# Fitting a nanobody to the chaperone IbpA

We began with a nanobody lying across the strands and a helix of its target, the HSP20 family chaperone IbpA from Armatimonas. Nothing was measured: the structures and all effects on binding were computed.

The target: MTRFTEEALRAFLDNQGGISRFWQPAADVHETDGELVIKLELAGATIETLSVTLSGDGRHLTVSGARGESPAERRLVCHQLEIYFGPFERTFEIPDDFRVEREGITATLKNGFLTIRLPERARVPTRSIPISQE

The starting nanobody: EVQVVESGGGLVQPGGSLRLSCAASGFSSTEYINNMGWYRQAPGNQHERVAIIFRTGFTGYPDSVKGRFTISRDNAKNTGYLQMNSLKSEDTAVYYCATQLVRPGDELLLYWGQGTQVTVSS

With each chain numbered sequentially, rather than by an antibody scheme, the binder's CDR3 paired backbones with target A107 and L109 and laid leucines against target I47, V52 and I105. Binder N34, N35 and Q100 hydrogen-bonded to the target backbone at I47, L50 and V52, respectively. In CDR2, F54 and F58 leaned on the target helix. This design was our first reference, meaning the best so far, on which each variant was built.

## 1. Positions 59 and 108

First came T to L at position 59 and L to N at position 108. The threonine had grazed target L13, while the leucine had rested on target I47 and A107, pairing backbones with the latter. When these mutations entered the reference, predicted binding was greatly weakened. No reliable pose emerged. A polar amide may have suited that greasy patch poorly, but either mutation could have been responsible.

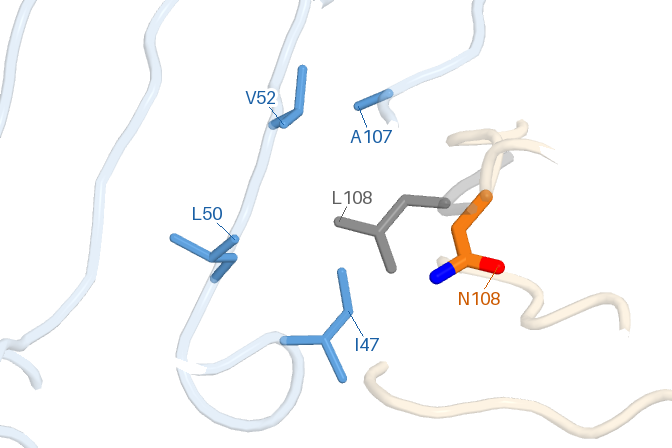
L to N at position 108, overlaid on the earlier pose, with the old side chain gray, the new one orange and target I47, L50, V52 and A107 blue. Throughout, dashed lines are the polar contacts of just the one model drawn; the text follows the consensus of the predictions, so the two can differ.

## 2. Positions 52 and 105

Next were I to Y at position 52 and G to H at position 105. The isoleucine had brushed target L13 and S51, and the glycine target T108. The binder bearing both was predicted to fall far short of the reference. Its placement was uncertain; perhaps tyrosine crowded the helix, or the loop needed glycine's flexibility.

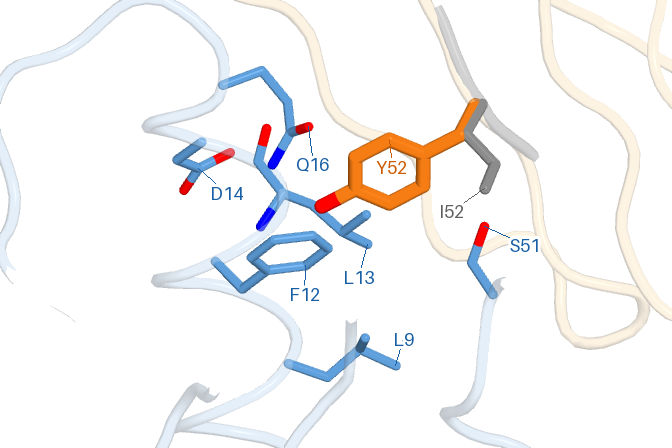
I to Y at position 52, overlaid on the earlier pose near target F12, L13, Q16 and S51.

## 3. Positions 56 and 59

Here we had T to N at position 56, which had lacked a steady partner, and T to A at position 59, which had grazed target L13. As modeled, the pair appeared to enhance binding, and this became the reference.

The asparagine lightly touched target M1, E6 and L9, and the alanine still grazed L13. Binder H47 gained packing and a hydrogen bond with target G56, while binder E107 left target T106. A small resettling may have helped, though neither mutation could be credited alone.

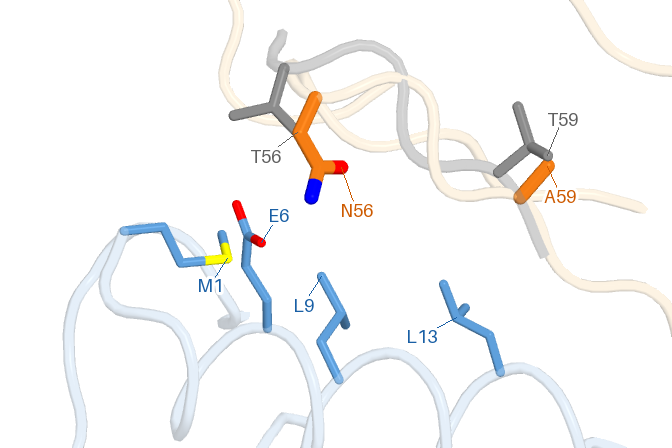
T to N at position 56 and T to A at position 59, with target M1, E6, L9 and L13.

## 4. Positions 35 and 110

This variant combined N to T at position 35 with L to H at position 110. The asparagine had bonded to the backbone of target L50, and the leucine had covered target V52 and I105. Following these mutations, the nanobody was predicted to bind far more weakly, with no dependable pose. Threonine may have been too short, or histidine too polar.

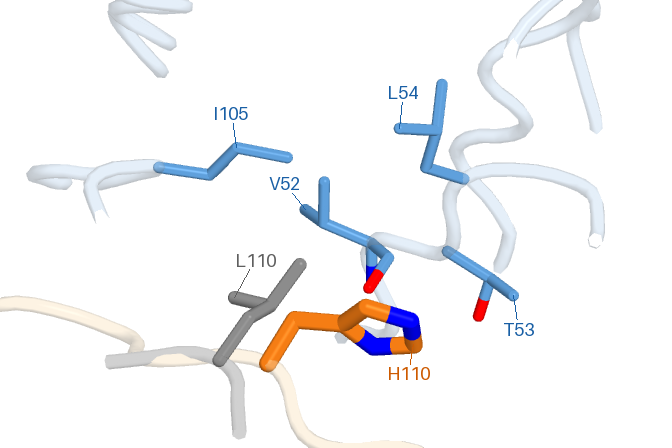
L to H at position 110, beside target V52, T53, L54 and I105.

## 5. Position 106

D to Y at position 106 replaced an aspartate that had lain against target I47 and L109 and paired backbones with L109. With this single mutation in the reference, computed binding was sharply weakened and the pose became uncertain. Tyrosine has the same backbone groups, so the likely trouble was its bulk or the loss of a loop shape that aspartate supported.

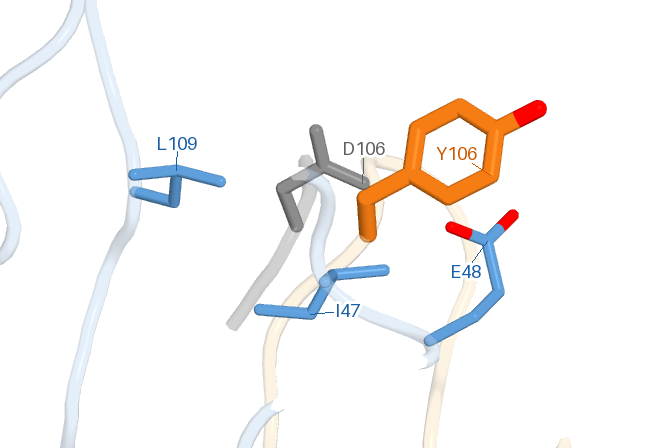
D to Y at position 106, overlaid on the earlier pose near target I47, E48 and L109.

## 6. Positions 56 and 100

N to T at position 56 came with Q to L at position 100. The asparagine had skimmed target M1, E6 and L9; the glutamine had touched target S51 and V52 and bonded to V52's backbone. This binder greatly underperformed the reference in the prediction and could not be placed reliably. The starting design had tolerated that threonine, so suspicion fell on leucine, whose side chain cannot hydrogen-bond.

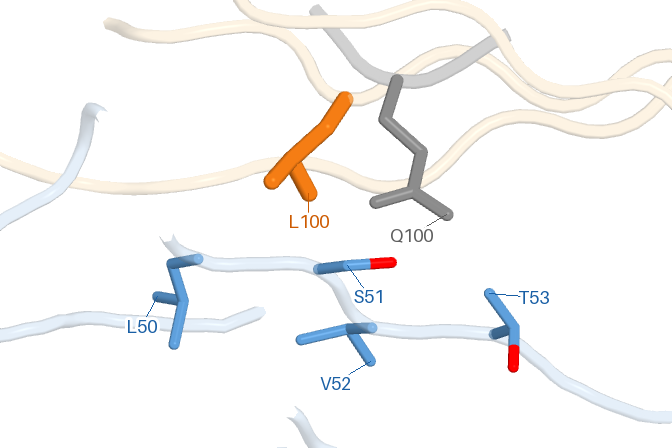
Q to L at position 100, with target L50, S51, V52 and T53.

## 7. Positions 100 and 106

Then came Q to M at position 100 and D to L at position 106, changing the residues that had bonded to target V52 and L109, respectively. The modeled pair appeared to impair binding severely, leaving no trustworthy pose. Both swaps traded a polar group for a greasy one, and either might have sufficed.

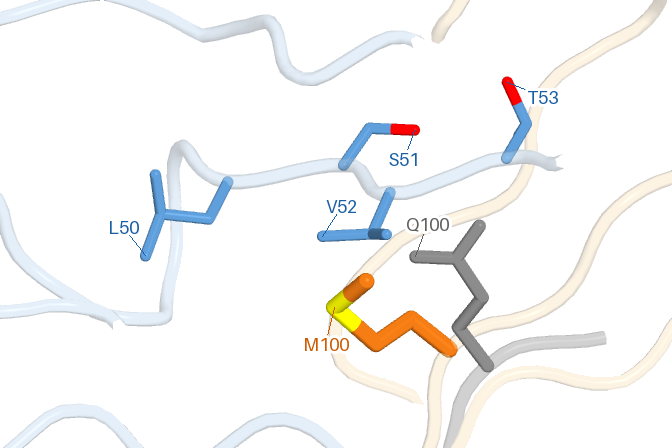
Q to M at position 100, alongside target L50 through T53.

## 8. Positions 59 and 108

A to L at position 59 accompanied L to Y at position 108. The alanine had just reached target L13, and the leucine had sat on target I47 and A107. After these mutations, the nanobody was expected to bind much more weakly. Its pose was unresolved, and crowding at either site was plausible.

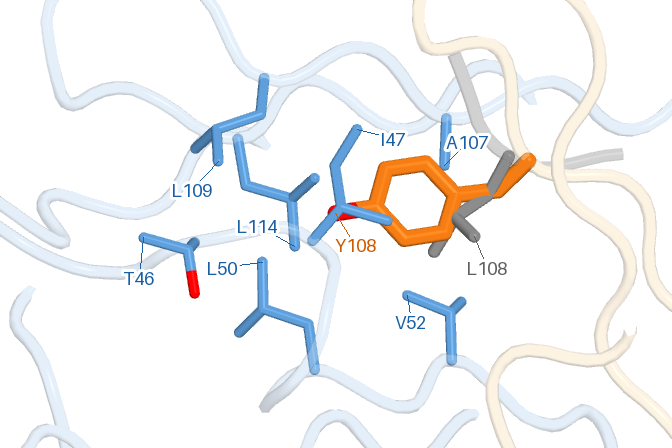
L to Y at position 108, among target I47, L50, V52, A107 and L109.

## 9. Positions 34 and 108

We then had N to V at position 34 and L to W at position 108. The asparagine had bonded to the target backbone at I47 and L50 and touched E48; the leucine had met target I47 and A107. When both were introduced, predicted binding dropped steeply, and no convincing pose remained. Valine could not supply those side-chain bonds, and tryptophan may have been oversized.

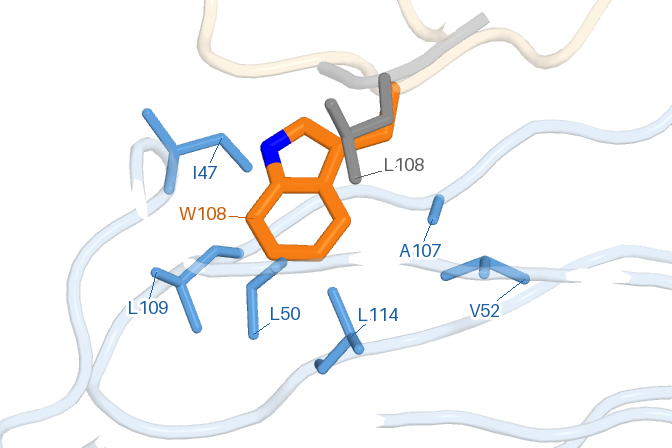
L to W at position 108, overlaid on the earlier pose near target I47, L50, V52 and A107.

## 10. Positions 58 and 100

F to Y at position 58 was paired with Q to L at position 100. The ring had leaned on target E6, L9 and R10, and the glutamine had held the backbone of target V52. The binder carrying them was predicted to do far worse than the reference. Its placement was doubtful, again suggesting that position 100 needed its amide, while tyrosine's own effect stayed unknown.

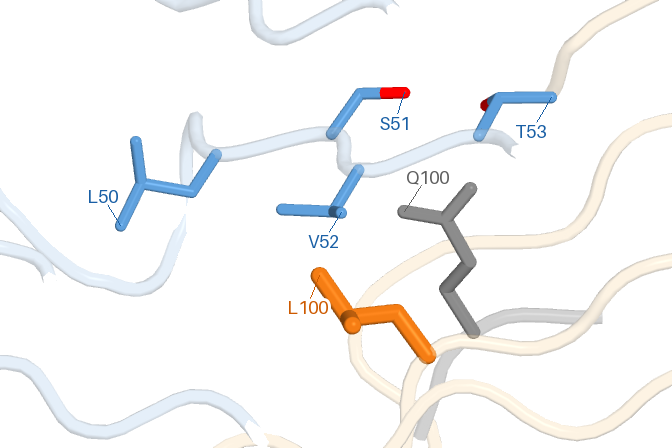
Q to L at position 100, facing target L50 through T53.

## 11. Positions 34 and 109

Here the mutations were N to D at position 34 and L to F at position 109. The asparagine had bonded to the target backbone at I47 and L50, and the leucine had touched target T106. In the model, they appeared to impair binding heavily, without a settled pose. Aspartate cannot donate to backbone carbonyls and may have been repelled by target E48, although phenylalanine could also have contributed.

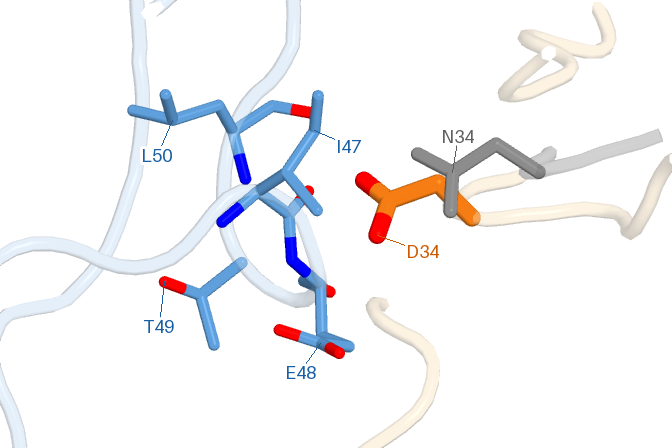
N to D at position 34, with target I47, E48, T49 and L50.

## 12. Positions 102 and 110

V to F at position 102 came with L to W at position 110. The valine had rested on target I47, and the leucine on target V52 and I105. Following both enlargements, computed binding was far weaker. No clear pose was found, possibly because the rings needed more room than these sites offered.

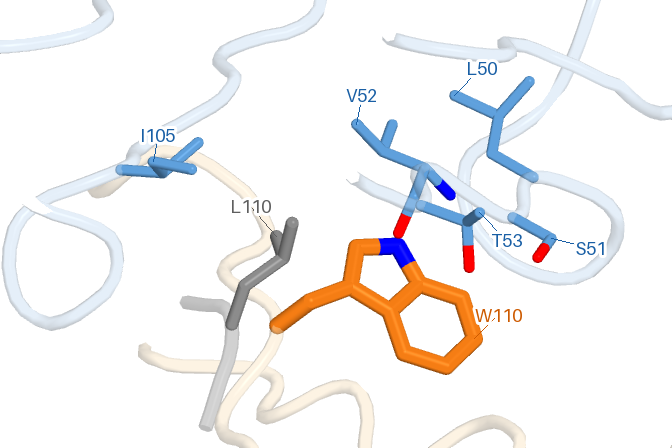
L to W at position 110, overlaid on the earlier pose near target V52, T53 and I105.

## 13. Position 100

Q to N at position 100 shortened the residue that had touched target S51 and V52 and bonded to V52's backbone. When this mutation was introduced, predicted binding improved, giving us a new reference.

Asparagine kept the bond and packing with target V52. Binder N35 now met target S51, binder F54 reached target L50, and binder R49 formed a salt bridge with target E89, though binder L108 lost its packing against target A107. The shorter amide probably let its neighbors settle closer while preserving the hydrogen bond.

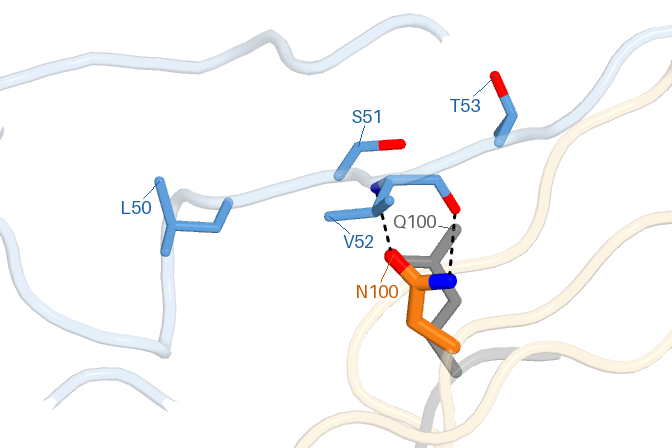
Q to N at position 100, beside target L50, S51, V52 and T53.

## 14. Positions 52 and 102

Next were I to L at position 52 and V to A at position 102. The isoleucine had brushed target L13, Q16 and S51, and the valine by now only grazed target I47. This binder outperformed the reference in the prediction and replaced it.

Leucine nestled against target F12, L13 and S51, while alanine still grazed I47. Binder N35 and R49 gained hydrogen bonds to target S51 and S64, respectively, although some packing elsewhere was lost. Leucine's shape, alanine's smaller size or both may have eased the fit.

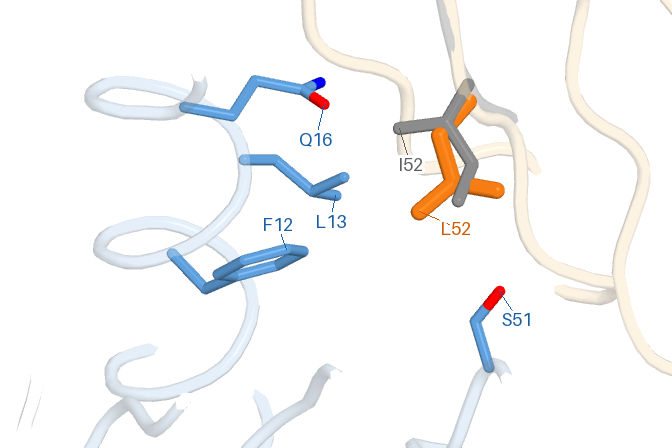
I to L at position 52, with target F12, L13, Q16 and S51.

## 15. Position 105

G to K at position 105 changed a residue that had skimmed target T108 and L109. As modeled, it appeared to leave binding essentially unaffected, so the reference stayed. Lysine made the same faint contacts, and binder L52 lost its packing with target F12. The long, charged side chain probably faced solvent.

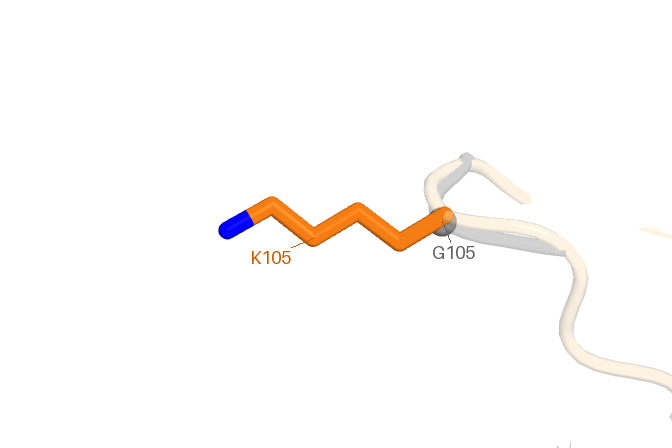
G to K at position 105, with no target residue near enough to be drawn.

## 16. Position 110

L to G at position 110 stripped a residue that had covered target V52, T53 and I105 and paired backbones with I105. Following this mutation, the nanobody was predicted to bind more weakly. Glycine kept only a faint touch on target I105, and gains elsewhere, including a bond from binder Y39 to target T53, did not compensate. Leucine likely both buried the patch and steadied the backbone.

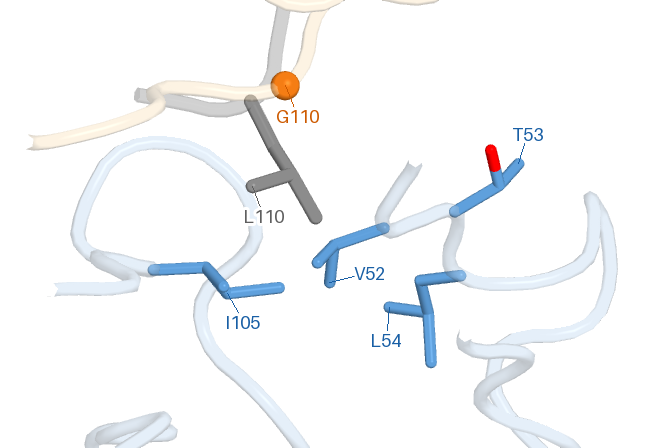
L to G at position 110, beside target V52, T53, L54 and I105.

## 17. Position 52

L to I at position 52 restored the original residue where leucine had met target F12, L13 and S51. With this reversal, predicted binding was essentially unchanged, and the reference was kept.

Isoleucine only brushed the target, and hydrogen bonds from binder R49 to target S64 and binder K66 to target D14 disappeared. The contacts therefore did not explain the tie, which cautioned against crediting leucine alone for variant 14.

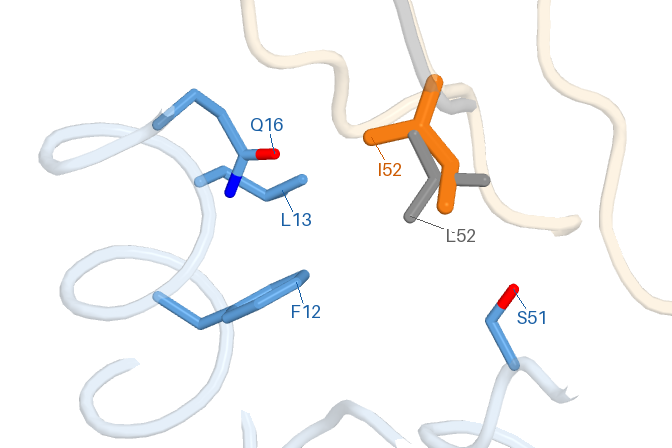
L to I at position 52, with target F12, L13, Q16 and S51.

## The resulting design

The best design was variant 14, predicted to bind far better than the start. It carried I to L at position 52, T to N at position 56, T to A at position 59, Q to N at position 100 and V to A at position 102.

Its sequence: EVQVVESGGGLVQPGGSLRLSCAASGFSSTEYINNMGWYRQAPGNQHERVALIFRNGFAGYPDSVKGRFTISRDNAKNTGYLQMNSLKSEDTAVYYCATNLARPGDELLLYWGQGTQVTVSS

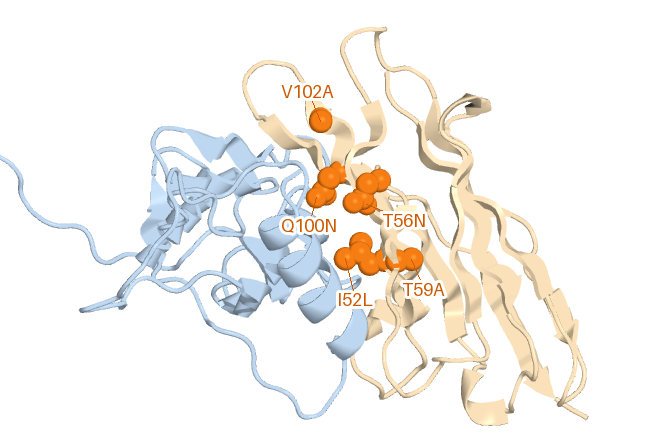
The final complex, with the target pale blue, the binder pale orange and side chains that differ from the start as orange spheres.

## What this target wanted from a binder

The predictions favored short amides at binder positions 34, 35 and 100, bonding to the target's backbone from I47 to V52. The evidence was cleanest at 100, where asparagine beat glutamine on its own. They also favored a CDR3 paired along target I105, A107 and L109, with aspartate at binder position 106 and leucines at 108 and 110 covering hydrophobic surface. Single mutations supported 106 and 110, whereas 108 was only changed in pairs.

Against the target helix, the favored design kept phenylalanines at binder positions 54 and 58 and accepted leucine or isoleucine at 52. Asparagine at 56 and alanines at 59 and 102 belonged to favorable pairs, and 105 tolerated lysine. Binder Y39, R49 and W112 added framework contacts but, like F54, were never varied.

The predictions argued against tyrosine at 106 and glycine at 110. Less directly, through paired mutations, they disfavored losing the amides, making 108 or 110 polar, and putting large rings at 52, 102, 108 or 110. Overall, they favored compact amides where the target offered backbone, and medium-sized aliphatic side chains where its strands offered hydrophobic surface.